Researcher: The target is a bacterial zinc finger DksA/TraR C4-type domain-containing protein.

Target sequence: MKSINKKRERLAQECRDRLLALKSELINRVREQKKAFSTRPQLTGDEADQTFSIIEEQNLLISQERTQKLLLEIDGALERIVRGTFGICEETEEFIEADRLRLIPWTRLSIEGAEIRDARKKFYAK

Starting minibinder sequence: MSEELLEKLAKKMEDPEFRLKFYTKKAIAIFDGIQNKEAFEESFQELVELLKQVFPNPDELEKMTDYLREILKEQIKEYKKAQ

Predicted structure:
């Protein structure tokens, strides 16, 4: 009993460290993207250059949107660590596999839970 | 996959700084791959840049890169969630 709780606590601390490092990396990535975009050459004249610039800006916004989604997932996982609910699968209410948490520390689902949710979505999306 | 290539990576992973960078780049590639296949390849290239520190030989790098790419793609399939 105590051995299992200590293992889970150690895993949560390991994941907390990885989540914080990942968050720092993503924040730096956003800063670098913002810096690169604000220093890009201003294009004039050729309509094809202006079209390319619009597409480039759209791609940057899409990339930043994905980054913000991951940052939200990370913050949610950090909050679950603080509350003591980290590592509990939201579909099965069992603990998430340790190897899965090390790979995807922001996950809310075990492998089984993910399969259940995926099957439920396919059923309702008919 | 050659066991010696895996042992080289495992030895480099003993360095806590490298290990953290590797896990971070891998996590970003997995998250991006769940969302968009093209985003996966962009993020995965950052992991390849880390691998160059372990495999300066281009043939060894290519073998390890191909191996990791297929593993991560399979992991993305198994862990995929609805958006």
């Amino acid at each position: 009993m105590k051995s299992i709780n200590k293992k889970r606590e150690r895993l949560a601390q390991e994941c907390r460290d990885r989540l914080l490092a990942l968050k720092s990396e993503l924040i730096n990535r956003v800063r670098e993207q913002k810096k690169a975009f604000s220093t890009r050459p201003q294009l004039t004249g050729d309509e094809a250059d202006q079209t390319f610039s619009i597409i480039e800006e759209q791609n940057l916004l899409i990339s930043q949107e994905r980054t913000q989604k991951l940052l939200l997932e990370i913050d949610g996982a950090l909050e679950r660590i603080v509350r003591g609910t980290f590592g509990i699968c939201e579909e099965t209410e069992e603990f998430i596999e340790a190897d899965r948490l090390r790979l995807i520390p922001w996950t809310r689902l075990s492998i089984e839970g993910a399969e259940i949710r995926d099957a439920r979505k396919k059923f309702y999306a008919k | 996959m050659s066991e010696e290539l895996l042992e080289k990576l495992a030895k480099k992973m003993e360095d806590p700084e490298f290990r953290l960078k590797f896990y971070t780049k891998k996590a970003i590639a997995i998250f991006d791959g769940i969302q968009n296949k093209e985003a996966f390849e962009e993020s995965f290239q950052e992991l390849v840049e880390l691998l160059k520190q372990v495999f300066p030989n281009p043939d060894e790098l290519e073998k390890m890169t191909d191996y990791l790419r297929e593993i991560l793609k399979e992991q993305i399939k198994e862990y995929k969630k609805a958006q």

Modeller: All structures and outcomes here are computed, with each effect coming from a comparison of predicted interfaces rather than from a measurement.

Researcher: What does L20R+A82G do to the binder?

Modeller: Computed binding goes up, and this becomes the best design so far. In the binder's second helix, arginine 20 rests against target A21, as leucine did. In the fourth helix, alanine 82 had no consistent contact, whereas glycine makes backbone hydrogen bonds with target A114 and K121. Losing the methyl group may let the backbone approach more closely, though this round cannot separate the two replacements.

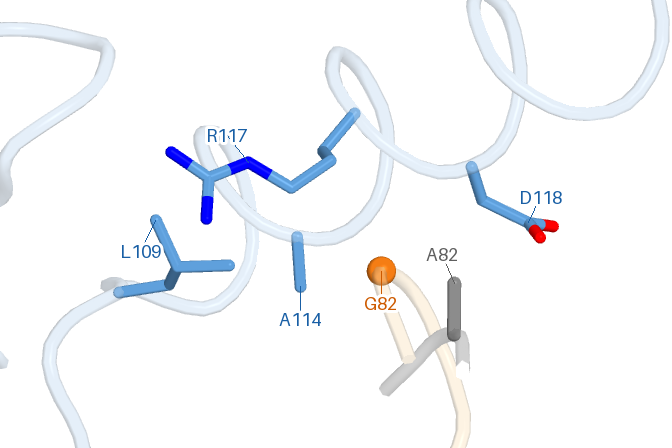
A82G near target L109, A114, R117 and D118, with the old binder laid onto the new pose, the old side chain gray, the new orange and target residues blue. Dashes in these pictures mark polar contacts in a single prediction; only those that persist from model to model count as bonds in the text.

Researcher: Building on that, what about I28M+G82W?

Modeller: The pair is strongly disfavored by the calculation and is dropped. Binder I28 lay against target L22 and L26, and G82 bonded through its backbone, but the variant cannot be placed reliably. Tryptophan may be too bulky for that close approach, although methionine could also contribute.

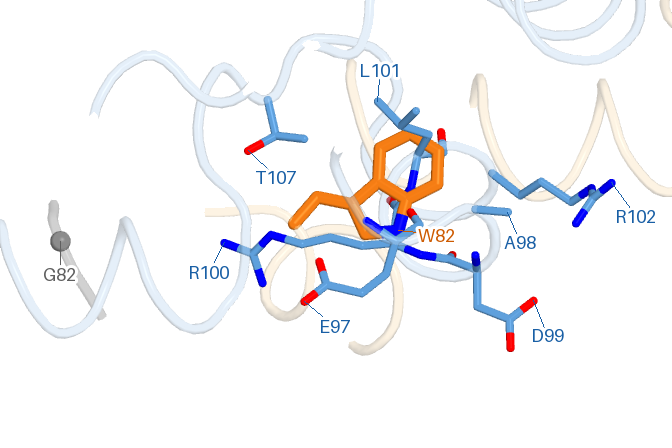
G82W laid onto the earlier pose, near target D99, R100, L101 and R102.

Researcher: And A27M+I28G?

Modeller: It is a much poorer predicted binder, so neither replacement stays. Binder A27 sat against target L22 and W106, beside I28. With no dependable pose, I can only infer that methionine crowds this spot, or that glycine removes hydrophobic contact and loosens the second helix.

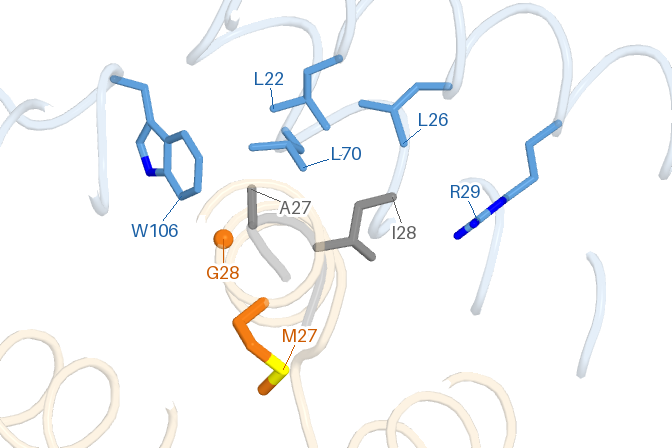
A27M+I28G laid onto the earlier pose, near target L22, L26 and W106.

Researcher: How does Y23F+I28V+F31L+Q35M fare?

Modeller: The modelled interaction gets far weaker, and the set is discarded. Binder Y23 hydrogen-bonded to target R18, F31 lay against target K69, L70 and W106, and Q35 met target R66. The replacements remove a hydroxyl and an amide and shrink two hydrophobic side chains. The new pose is uncertain, and no single change can be blamed.

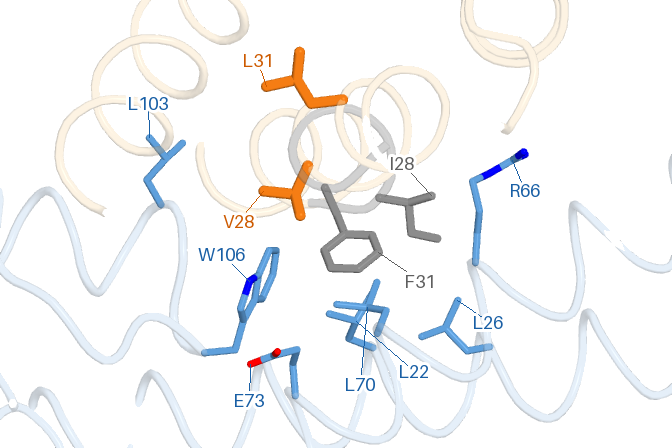
I28V and F31L laid onto the earlier pose, near target L22, L26, L70 and W106.

Researcher: What happens with I28L+Q35Y?

Modeller: Computed binding goes down, so the best design so far stands. Leucine rearranges the branching beside target L22 and L26, and tyrosine puts a ring where glutamine met target R66. Both seem chemically reasonable, but there is no trustworthy pose to explain the result.

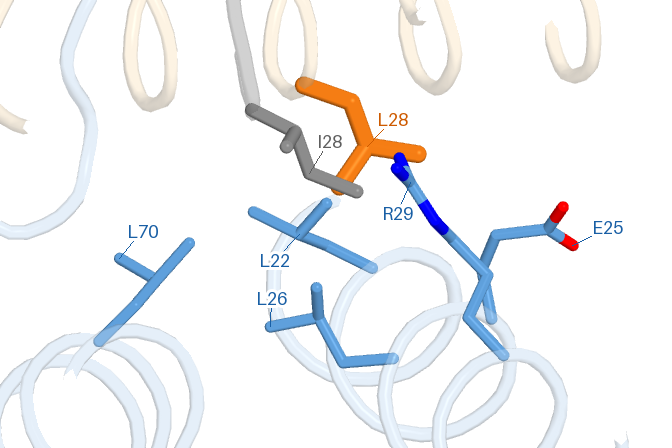
I28L near target L22, E25, L26 and R29.

Researcher: What about Y23L+F31Y+Q35N+G82W?

Modeller: These are expected to hurt badly and are not kept. Binder position 23 can no longer donate or accept a side-chain hydrogen bond at target R18, position 31 gains a hydroxyl in a largely hydrophobic spot, position 35 gets shorter and position 82 much larger. Any could matter, since the prediction settles on no clear arrangement.

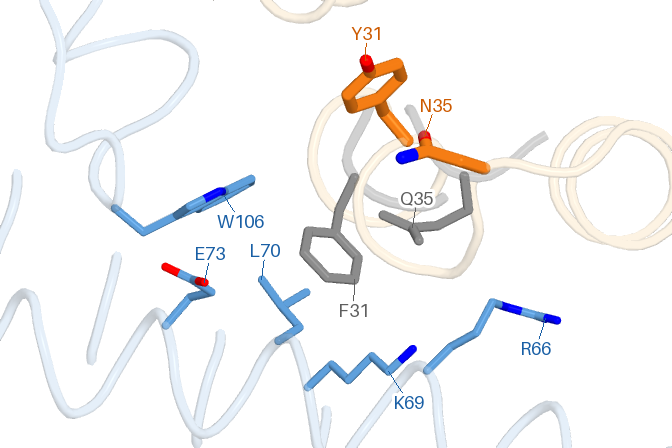
F31Y and Q35N laid onto the earlier pose, near target R66, K69, L70 and W106.

Researcher: And R20K+Y23F+F31V+E42D?

Modeller: The calculation strongly disfavors them, and they are set aside. Binder E42, in the third helix, formed a salt bridge with target R66, which the shorter aspartate might not reach. Position 20 keeps its charge, while 23 loses its hydroxyl and 31 its ring. Again the placement is too uncertain to identify a cause.

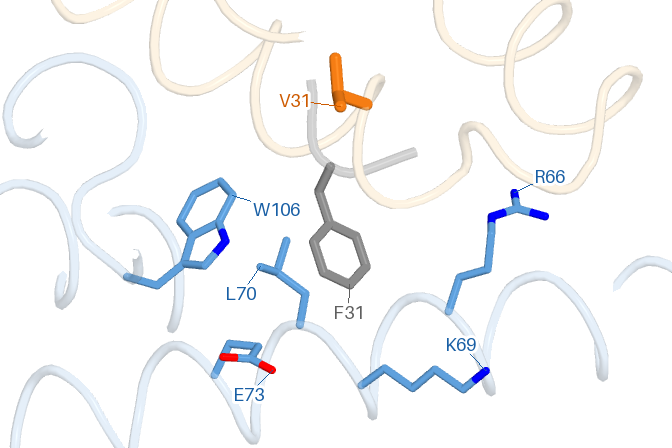
F31V laid onto the earlier pose, near target R66, K69, L70 and W106.

Researcher: What does Y23E+A27Q+Q35Y+K81A give?

Modeller: A better predicted binder, and all four replacements carry forward. Binder Q27 keeps alanine's contacts with target L22 and W106, adding hydrogen bonds to target R18 and the backbone of R102 and L103. Binder Y35 lies along target R66 and K69 and hydrogen-bonds to the lysine. Binder E23 only grazes target R18, which binder T24 now bonds to, and A81 gives up lysine's salt bridge with target E115. The new hydrogen bonds plausibly outweigh the losses, but the credit is shared.

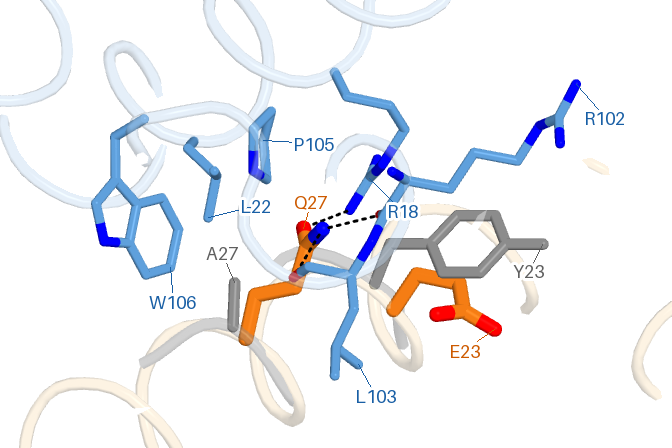
Y23E and A27Q near target R18, L22, R102, L103 and W106.

Researcher: What about K25Q alone?

Modeller: The modelled interaction gets stronger, making this the best design so far. Binder K25 had a salt bridge with target E25, while glutamine merely brushes target R29. Nearby, binder K26, Q27 and I30 gain contacts with target L103, P105 and I104, respectively, although Q27 loses hydrogen bonds to target R18 and L103. The helix may sit better against that stretch, or benefit from less positive charge near R29.

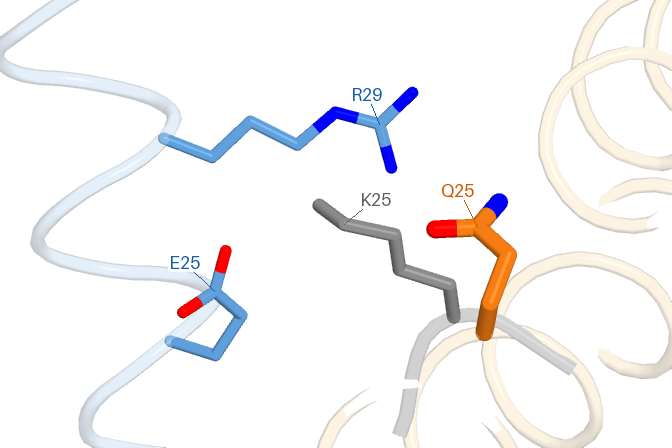
K25Q near target E25 and R29.

Researcher: Does T65A change anything?

Modeller: Computed binding stays about level, so threonine remains. Neither residue at this position in the binder's fourth helix has a lasting contact with the target, which fits the outcome.

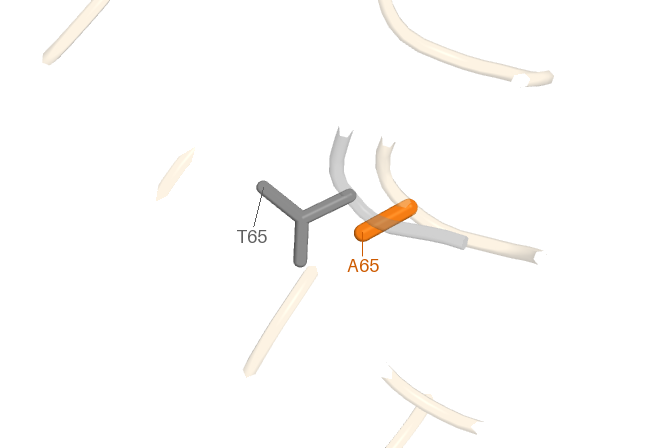
T65A, with no target residue close enough to draw.

Researcher: How about F31I?

Modeller: Computed binding falls sharply, and phenylalanine stays. The binder's ring spanned target R66, K69, L70 and W106, whereas the isoleucine variant has no reliable placement. In this design, the shorter, branched side chain probably cannot cover the same surface.

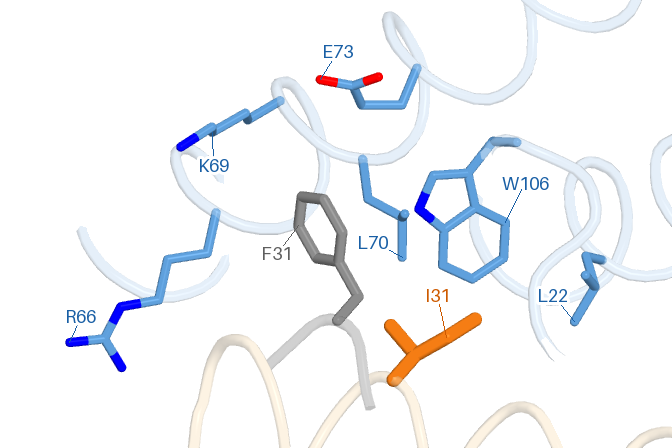
F31I near target R66, K69, L70 and W106.

Researcher: And A81S?

Modeller: It is expected to hurt and is dropped. Binder A81 rested against target D118, with its backbone bonded to target K121. Serine only skims target A114 and D118. Binder Q75 also loses its hydrogen bond to target R100, and binder E78 its contact with target I111. Serine favors helices less than alanine does, so this end of the fourth helix may loosen.

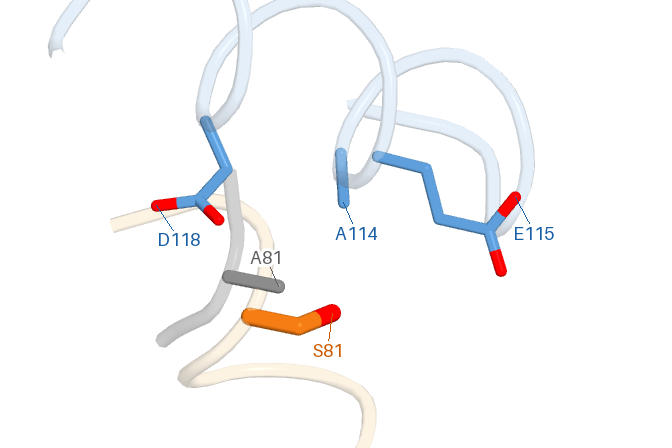
A81S near target A114, E115 and D118.

Researcher: What is the effect of L47V?

Modeller: It is favored by the calculation and joins the best design so far. Neither leucine nor valine here in the binder's third helix consistently touches the target, and neighboring binder E46 loses its salt bridge with target R29. The contacts do not explain the gain.

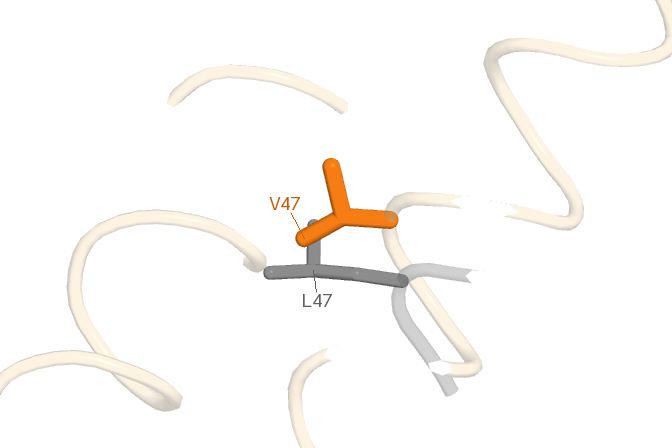
L47V, with no target residue close enough to draw.

Researcher: What if G82A restores the starting residue?

Modeller: The modelled interaction gets much weaker, so glycine stays. Binder G82 was by now only lightly touching target L109, A114, R117 and K121. Alanine sits against A114 and makes a backbone hydrogen bond to K121, while binder A81 loses its own bond to that lysine. These changes look small for such a drop. Glycine's size or backbone freedom may matter, which would also fit both tryptophan variants.

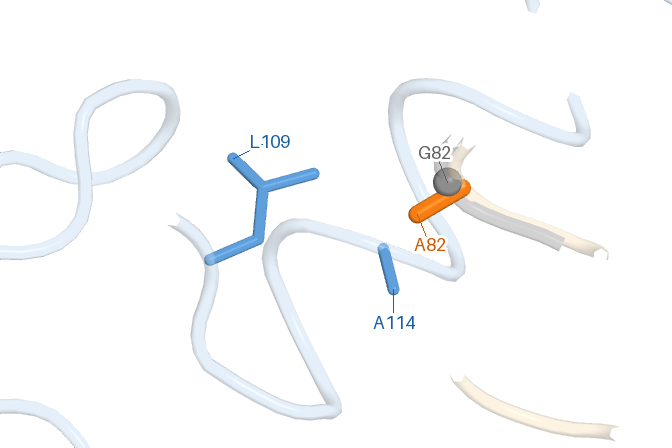
G82A near target L109 and A114.

Researcher: How does I30V compare?

Modeller: It is an about equal predicted binder, and isoleucine is retained. Both side chains nestle against target L103 and I104, so the extra carbon appears dispensable.

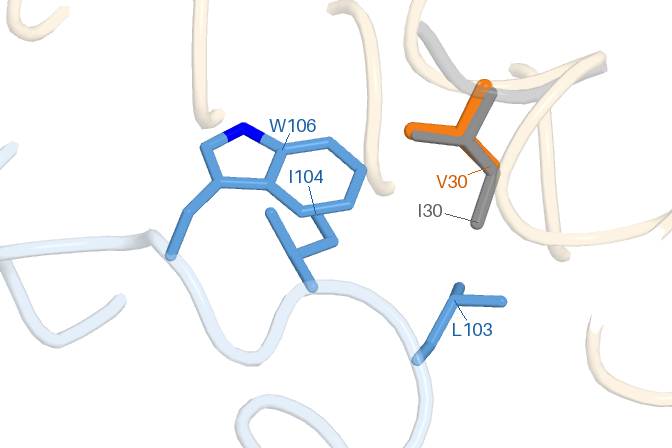
I30V near target L103, I104 and W106.

Researcher: What about E23R+F31L?

Modeller: Computed binding drops steeply, and neither is kept. Binder E23 had by now formed a salt bridge with target R18, and arginine puts two positive charges together instead. Binder L31 keeps target L70 and W106 and reaches L22, but loses R66 and K69. Binder Q27 also slips away from target P105 and W106. Repulsion is a plausible cause, though the lost ring may contribute.

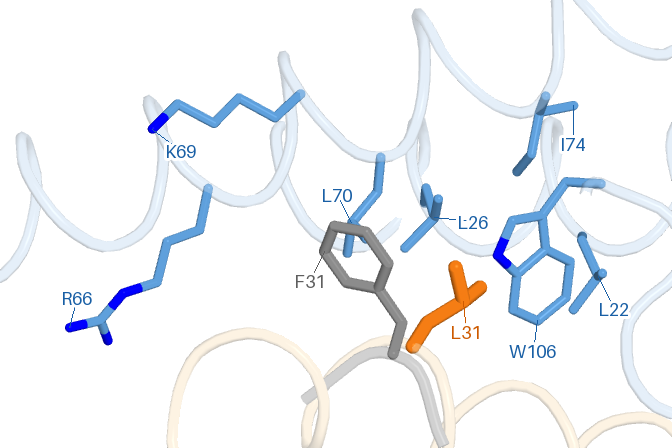
F31L near target L22, R66, K69, L70 and W106.

Researcher: And M1P+I28L?

Modeller: This pair is expected to help and becomes part of the best design so far. Binder position 1 has no regular target contact either way, and L28 meets target L22 as isoleucine did. Binder F31 trades target K69 and W106 for L26, binder Y79 gains a hydrogen bond to W106, and binder D32 loses its salt bridge with target R66. Leucine may subtly reseat the helix, but it is not isolated here, and it was disfavored earlier alongside Q35Y.

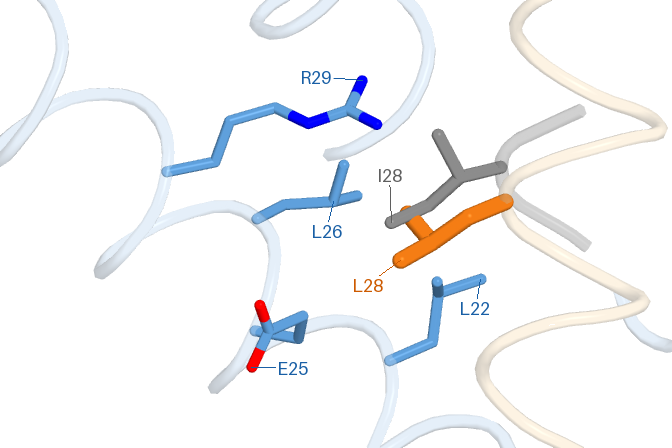
I28L near target L22, E25, L26 and R29.

Researcher: What does R19H+R20E+Y35R+Y79E do?

Modeller: It makes a far poorer predicted binder and is discarded. The pose shifts, and binder position 19 loses its salt bridge with target E14. Binder E20 approaches target E25, and binder R35 approaches target K69, both pairing like charges. Binder E79 loses all of tyrosine's contacts with target I104, W106 and T107. Each change could plausibly cost something.

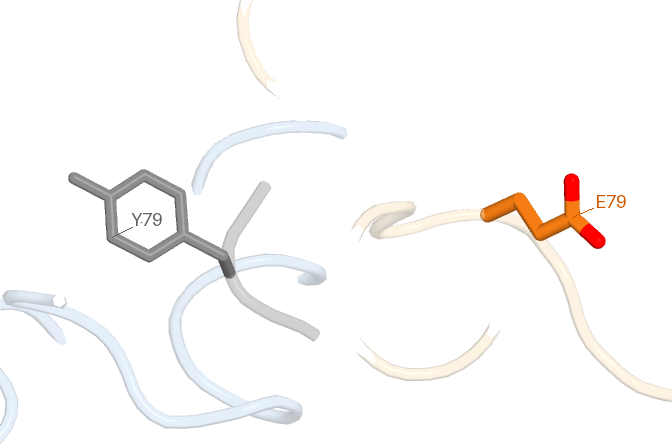
Y79E with the old binder laid onto the new pose, and no target residue close enough to draw.

Researcher: What about F31V alone?

Modeller: Computed binding is essentially unchanged, and phenylalanine is retained. The binder's ring touched target L26, R66 and L70, while valine touches L70 and W106. Binder Q27 loses its contacts with target R102, P105 and W106. A smaller side chain is thus tolerated here, unlike in earlier designs, perhaps because I28L has altered the surroundings.

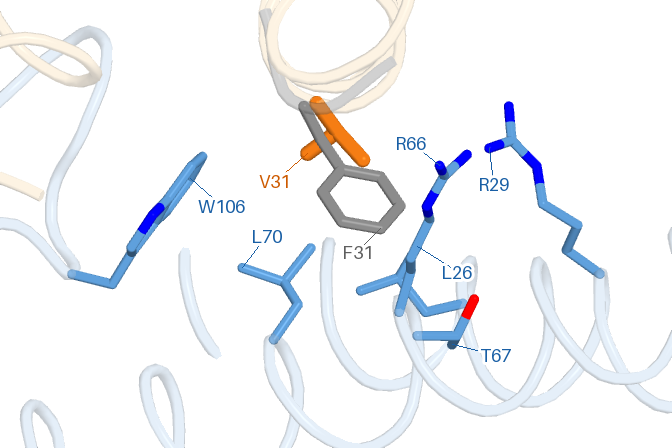
F31V near target L26, R66, L70 and W106.

Researcher: Which design is best overall?

Modeller: The one carrying M1P+L20R+Y23E+K25Q+A27Q+I28L+Q35Y+L47V+K81A+A82G. It is a far better predicted binder than the start, with a confidently modelled interface.

Final sequence: PSEELLEKLAKKMEDPEFRRKFETQKQLAIFDGIYNKEAFEESFQEVVELLKQVFPNPDELEKMTDYLREILKEQIKEYKAGQ

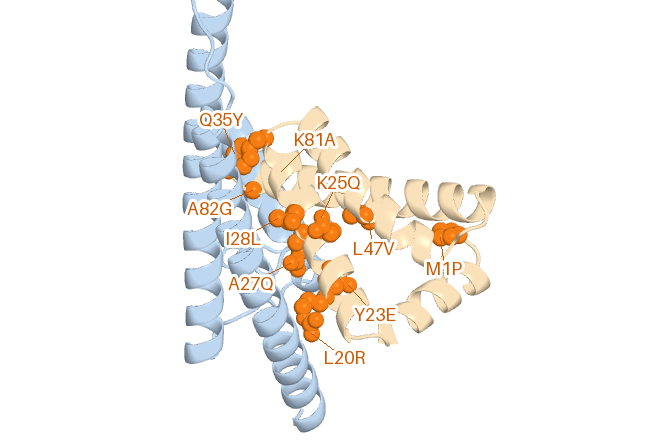
The whole final complex, with the target pale blue, the binder pale orange and side chains that differ from the start as orange spheres.

Researcher: What does this target want from a binder?

Modeller: The predictions favor hydrophobic contact from the second helix: leucine at binder position 28 against target L22, isoleucine or valine at 30 against target L103 and I104, and phenylalanine at 31 against target L26, R66 and L70. Valine at 31 is tolerated only in the latest design.

Around these, the favored binder pairs R19 with target E14 and E23 with target R18, bonds Q27 to the backbone of target R102, and lays Y35 along target R66. In the fourth helix, Y79 meets target I104, W106 and T107. Many of these residues are supported only by grouped replacements. Single replacements favor glutamine over lysine at 25, valine over leucine at 47, alanine over serine at 81 and, strongly, glycine over alanine at 82.

The predictions argue against any added bulk at binder position 82 and, less conclusively, against losing the ring at 79 or placing like charges beside target R18, E25 and K69.